# Fitting a minibinder to a bacterial cupin

Let's begin on the surface the binder covers: a helix with an exposed stripe of leucine, methionine and alanine, beside loops and strands rich in arginine. It belongs to our target, a bacterial cupin type-2 domain-containing protein.

Here is the target: MSEKKADLESQLEQMAQALQVALEKLHVPFDADAFAWAGVLAREYKEHAGDARGMGWKGIKRYGLGRPPLVPAQFALRYFEIEPGGYSSLEKHHHVHLVVVIRGRGKALVGTRVFDLKPFDLIYVPPDTPHRWINPYTEPFGFLCPVDAERDRPQPLSDEEWETLRQNPETAPWVF

And here is our starting minibinder, with 63 residues and three helices: NKLFNPSDEEKEEIYKEALKLLREYKKNGDDERFKRLVKNFGIVASYFYDDDDYDDFKKEFLN

Predicted structure:
């Protein structure tokens, strides 16, 4: 076996082991100063302009808190954090969201409404409902976002949905 | 806990090389290495790659 193959397999084993060790402890402490879970990595999303209307994003990071195969569940638990001035894609999909805010404040576009959110607020995104998370403020905005482990891919809004939201004064500022 | 922060380019390279090795082990009947790499890369892929990439991996190797 070549040295290159052995190096890759060893690297992947070390990465996988680090992820497993965090969950095998059963208790993953939260560090309030860092606002992070011990041993849990953030995945930072590269800013993306998007190919379709509203499908860009900015200033997002994601913490994977547990999902199959390591956690034998039918859901994935994630924490998303949006930097000041950041936003998620304006999208829809069949799978639902039940989102609980745990850091800062922000806005959620859901359907044809925009809600101001603060810690411990709950937002329900029904199937096939347009949504976007927005942080127009000066501090980080973070929320827990469990989802089905097996789920459909996000889709852009139809032209009709897009124009409806652009004409609605409540949602129009967030349709871009 | 020492943590990796690979660039997008490094992640793409790792993905391609891992799939190449998995296909090689499957073709050659190297069941022990295949099972170990599927497990380890499966865990890594679920955390570090886009849903599309992870779905492609699952479809080919996890059925």
């Amino acid at each position: 076996m070549s040295e290159k193959k052995a190096d890759l397999e060893s690297q992947l084993e070390q990465m996988a082991q680090a992820l497993q060790v965090a969950l095998e402890k059963l208790h993953v402490p939260f560090d309030a100063d860092a606002f992070a879970w011990a041993g849990v990595l953030a995945r930072e999303y590269k800013e993306h302009a998007g190919d379709a209307r509203g499908m860009g994003w900015k200033g997002i990071k994601r913490y994977g808190l547990g999902r199959p195969p390591l956690v034998p569940a039918q859901f994935a638990l994630r924490y998303f954090e949006i930097e000041p001035g950041g936003y998620s894609s304006l999208e829809k999909h069949h799978h639902v969201h039940l989102v609980v805010v745990i850091r800062g404040r922000g806005k959620a576009l859901v359907g044809t409404r925009v809600f101001d959110l603060k810690p411990f607020d709950l937002i329900y995104v029904p199937p096939d409902t347009p949504h976007r998370w927005i942080n127009p403020y000066t501090e980080p905005f973070g929320f827990l976002c469990p989802v089905d482990a097996e789920r459909d891919r996000p889709q852009p809004l139809s032209d009709e949905e897009w124009e409806t939201l652009r004409q609605n004064p409540e949602t129009a500022p967030w349709v871009f | 806990n020492k943590l990796f922060n690979p660039s997008d380019e490094e992640k793409e390279e790792i993905y391609k090389e891992a799939l190449k090795l998995l296909r090689e082990y499957k073709k050659n009947g190297d069941d022990e290495r295949f099972k170990r790499l599927v497990k380890n890369f499966g865990i890594v892929a679920s955390y570090f790659y886009d849903d599309d990439d992870y779905d492609d991996f699952k479809k080919e190797f996890l059925n």

Every structure and binding effect here is inferred by computation, not observed. We compare each variant with the parent sequence, the best design so far.

## 1. D8E

Carrying D8E, the binder is predicted to bind about as well as the parent sequence. In its first helix, Asp8 only grazes target Lys46, whereas the longer glutamate reaches a salt bridge with target Arg43. Binder Asp51 also gains bridges to target Arg62 and Arg78. Exposed charge pairs often earn little, since water already solvates them well. The edit is not kept.

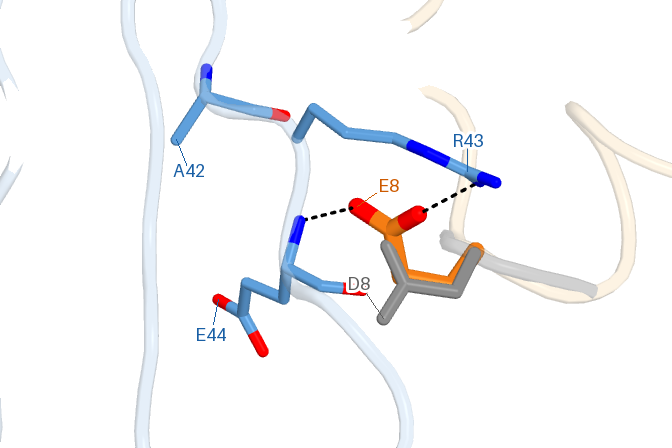
D8E near target Arg43 and Glu44, with the old binder overlaid on the new pose: old side chain gray, new orange, target residues blue. In every panel, a dashed line is a polar contact in that particular model; the description keeps to bonds found in a majority of the models.

## 2. R36K

Consider R36K, which tends to leave predicted binding alone. Arg36, in the binder's second helix, has no steady partner. Lysine pairs with target Glu13, and binder Asp51 with target Arg62, but neither brings a clear benefit, so the parent sequence stands.

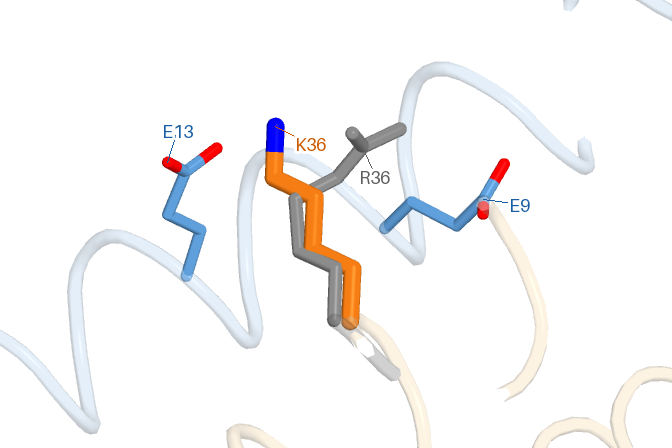
R36K beside target Glu9 and Glu13.

## 3. L37F

Predicted affinity after L37F is reduced. Leu37, in the binder's second helix, just brushes target Glu9 and Leu12. With phenylalanine, no reliable bound arrangement emerges, perhaps because the ring is too bulky here. We keep leucine.

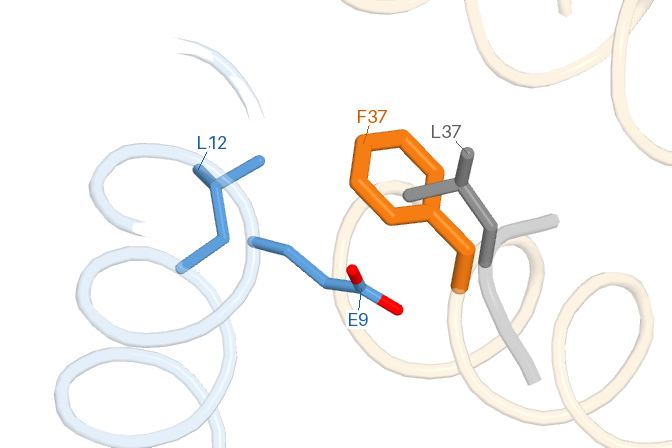
L37F beside target Glu9 and Leu12.

## 4. D8E+R36K

If the binder takes on D8E+R36K, its engagement with the target will likely be preserved. The salt bridges seen separately return, and binder Glu8 also rests against target Glu44 and hydrogen-bonds to its backbone. More contacts need not mean a better design, and the pair is not adopted.

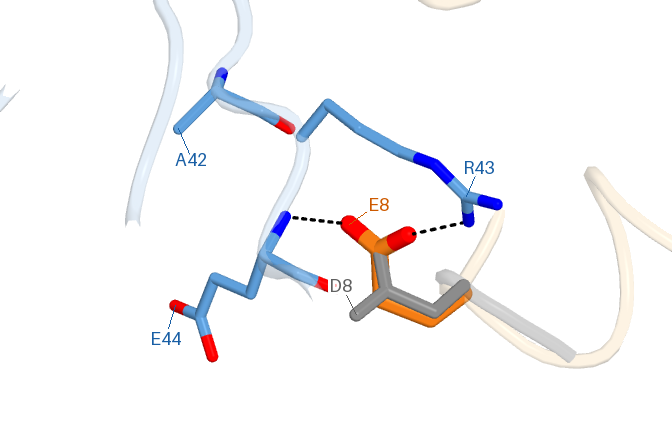
D8E near target Arg43 and Glu44, with the old binder overlaid on the new pose.

## 5. I14Q+F41K

Carrying I14Q+F41K, the binder is predicted to bind far worse than the parent sequence. Its Ile14 and Phe41 normally cover target Leu8 and Leu12, respectively, and the variant cannot be placed with confidence. Polar and charged groups probably suit those leucines poorly, though we cannot divide the blame. Both edits are dropped.

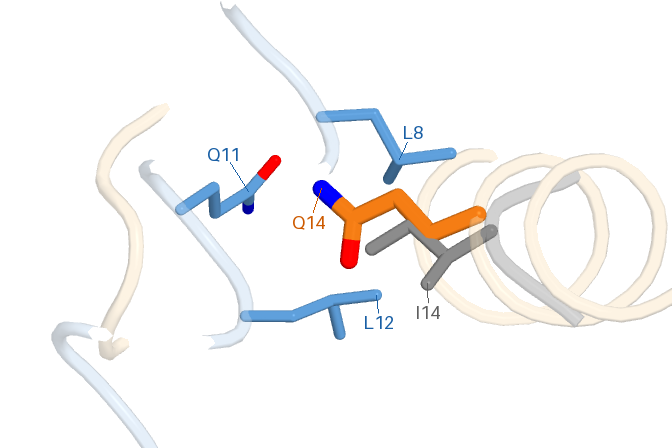
I14Q near target Leu8, Gln11 and Leu12, with the variant overlaid on the earlier pose.

## 6. E17F

Consider E17F, which tends to worsen modelled binding. Glu17, in the binder's first helix, hardly reaches target Leu8, while phenylalanine lies against both Leu8 and Lys5. Elsewhere, some contacts form, but binder Ile43, Phe48 and Tyr54 lose target Gln20, Leu41 and Arg67, respectively. The local gain may come at the expense of the wider fit, and glutamate stays.

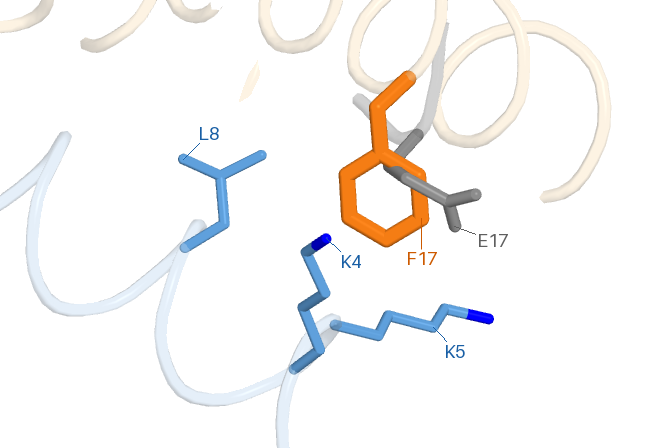
E17F beside target Lys4, Lys5 and Leu8.

## 7. I43R

Computed affinity after I43R is reduced. From the binder's second helix, Ile43 nestles among target Ala16, Leu19, Gln20 and Leu70. Arginine yields no dependable pose, plausibly because this mostly nonpolar patch offers its charge little compensation. Isoleucine stays.

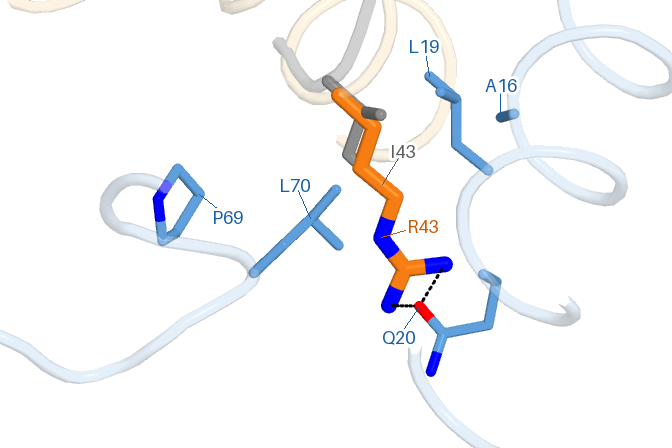
I43R among target Ala16, Leu19, Gln20 and Leu70.

## 8. V44I

If the binder takes on V44I, its engagement will likely be impaired. Its Val44 fits against Leu12, Met15 and Ala16 on the target helix. Isoleucine adds just one carbon, yet the binder's placement becomes uncertain, suggesting a site with little spare room. We keep valine.

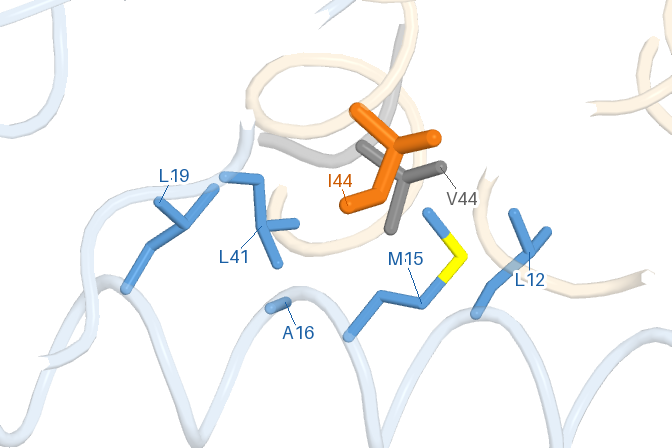
V44I among target Leu12, Met15 and Ala16.

## 9. F4S+I14L

Carrying F4S+I14L, the binder is essentially unchanged in predicted binding. In its opening loop, serine gives up Phe4's contact with target Met15. Meanwhile, binder Leu14 keeps target Leu8 and extends to Leu12 and Met15. One edit may offset the other, but this variant cannot tell us, and neither goes forward.

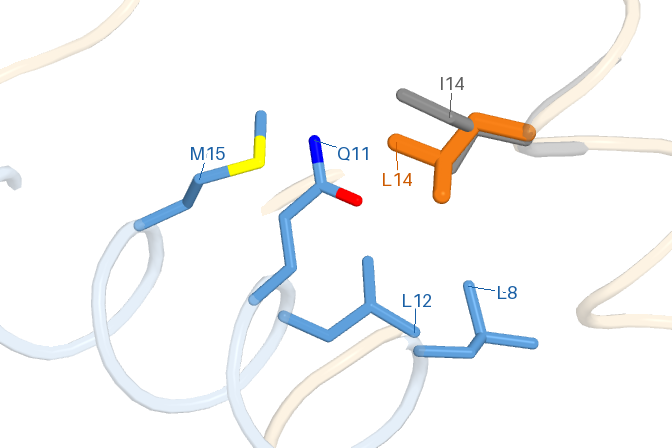
I14L near target Leu8, Leu12 and Met15, with the old binder overlaid on the new pose.

## 10. N40M

Consider N40M, which is expected to weaken binding. Asn40, in the binder's second helix, touches target Glu13 and Ala16; methionine holds only Glu13. Although contacts appear elsewhere, the compact polar side chain seems the better fit, and it stays.

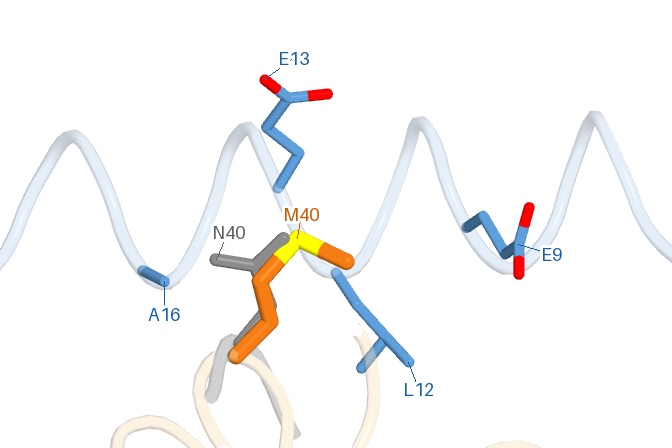
N40M beside target Glu13 and Ala16.

## 11. F41I

Predicted affinity after F41I is lower. Binder Phe41 leans on target Leu12, and with isoleucine no convincing complex emerges. Being hydrophobic is apparently not enough: the ring's size or shape may matter too. We retain phenylalanine.

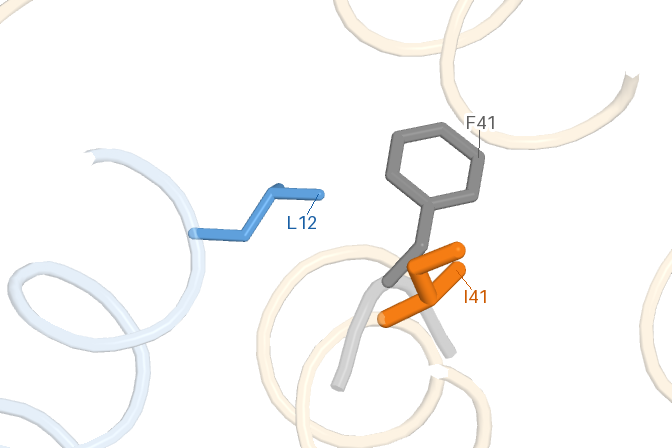
F41I beside target Leu12.

## 12. F4V

If the binder takes on F4V, its engagement will likely hold steady. Valine meets target Met15 as phenylalanine does, so this loop position seems to tolerate a smaller side chain. The parent sequence remains.

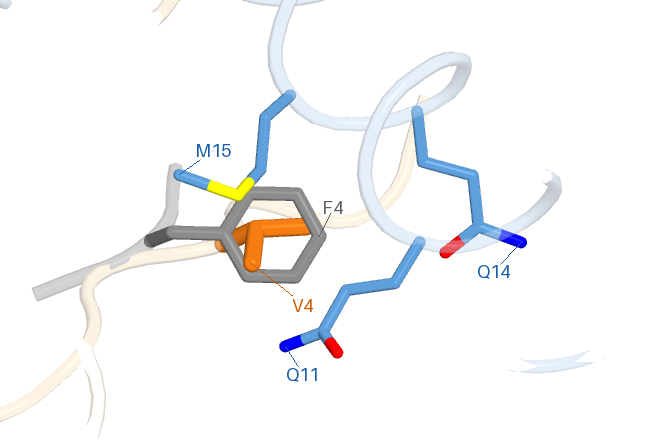
F4V near target Gln11, Gln14 and Met15, with the old binder overlaid on the new pose.

## 13. D8E+K59E

Carrying D8E+K59E, the binder is predicted to bind better than the parent sequence. Its Glu8 again bridges to target Arg43 and hydrogen-bonds to the backbone of target Glu44. Binder Lys11 trades an awkward closeness to target Arg43 for a hydrogen bond to the target's Ala42 backbone, while binder Asp52 loses target Arg153.

Position 59, in the binder's third helix, has no steady contact before or after, though reversing its charge may suit the target's arginines. Since D8E alone is neutral, K59E appears to matter, but we never see it by itself. Both edits go forward.

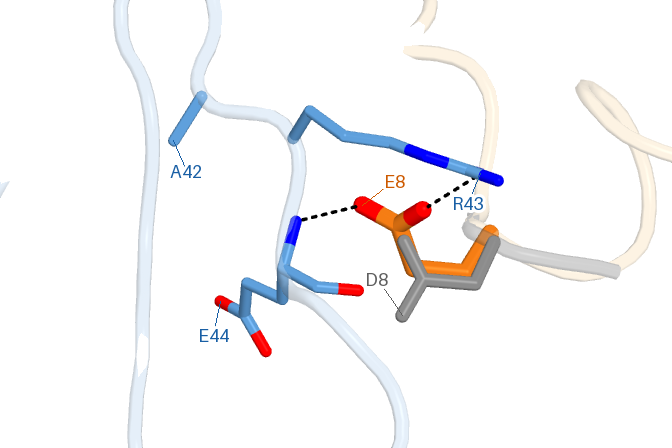
D8E near target Ala42, Arg43 and Glu44, with the old binder overlaid on the new pose.

## 14. Y47A

Consider Y47A, which tends to improve predicted binding. Tyr47, in the binder's second helix, contacts target Leu19 and Gly64 and makes a backbone hydrogen bond to target Arg62. Alanine keeps only Leu19. Binder Arg36 now pairs with target Glu13, and binder Asp51 swaps its salt bridge with target Arg151 for a backbone hydrogen bond. Removing the ring may let the binder settle more comfortably. This edit joins the parent sequence.

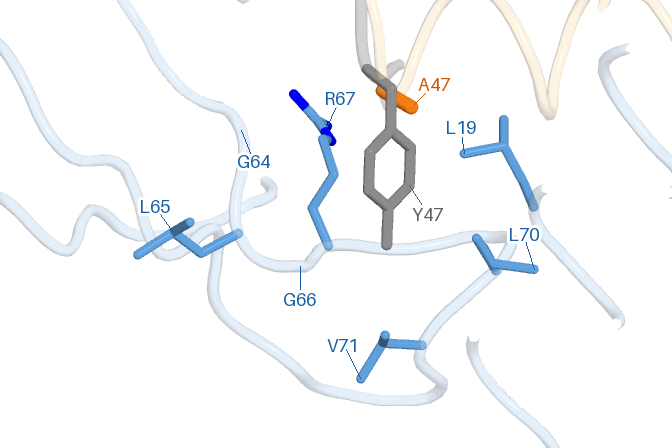
Y47A beside target Leu19, Gly64 and Arg67.

## 15. P6L

Modelled affinity after P6L is improved. In the binder's opening loop, proline skims target Leu41, and leucine only skims Gln11 and Met15. But look at the neighbors: binder Leu3 gains target Gln14, and binder Phe4 gains target Leu41. Releasing proline's backbone constraint may help the loop lie against the target. We carry this forward.

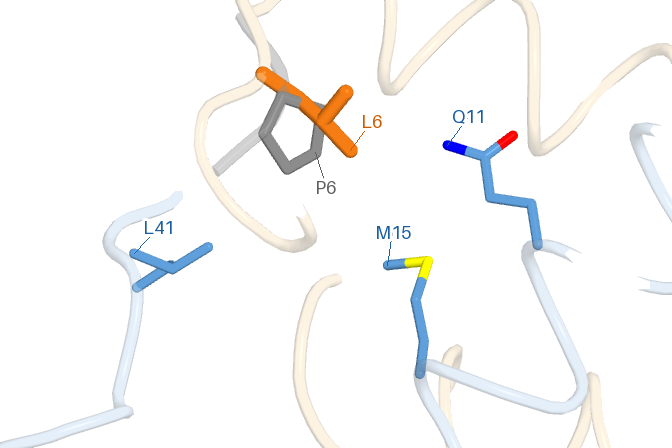
P6L near target Gln11, Met15 and Leu41.

## 16. D50S

If the binder takes on D50S, its engagement will likely be preserved. In the loop before its third helix, either side chain rests on target Tyr45, so this charge seems dispensable. Binder Lys58 also comes near the like-charged target Arg67. The parent sequence stands.

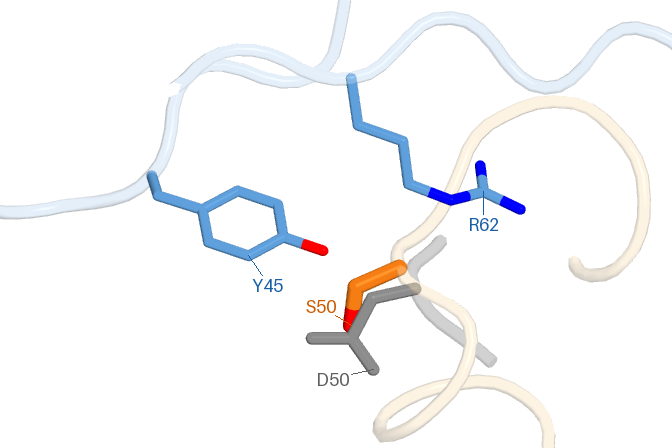
D50S beside target Tyr45 and Arg62.

## What this target wants

The best design carries D8E+K59E+Y47A+P6L and is predicted to bind far better than the start, with a confidently modelled interface.

Here is its sequence: NKLFNLSEEEKEEIYKEALKLLREYKKNGDDERFKRLVKNFGIVASAFYDDDDYDDFKEEFLN

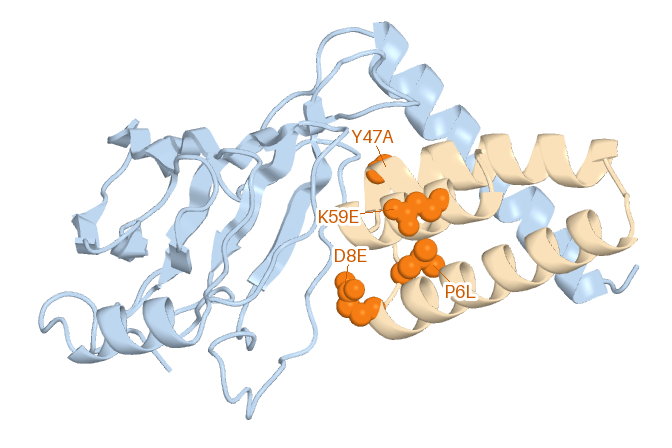
The final complex, with the target pale blue, the binder pale orange, and the side chains changed by P6L, D8E, Y47A and K59E as orange spheres.

Along the target helix, the predictions favor closely fitted nonpolar side chains: binder Ile14 on target Leu8, an aromatic Phe41 on target Leu12, a small Val44 by target Met15, and Ile43 on target Leu19. Around these, they prefer a binder with compact asparagine at 40, alanine over tyrosine at 47, and leucine over proline at 6.

Across the arginine-rich surface, they favor acidic partners. In the final model, binder Glu8 pairs with target Arg43, binder Asp51 with target Arg62, Arg67 and Arg78, and binder Glu59 now reaches target Arg153.

They argue against putting charge on the hydrophobic stripe, and against bulkier nonpolar residues at binder positions 17, 37, 40 and 44. Above all, they favor judging an edit by the whole interface, because a new contact alone does not promise a better design.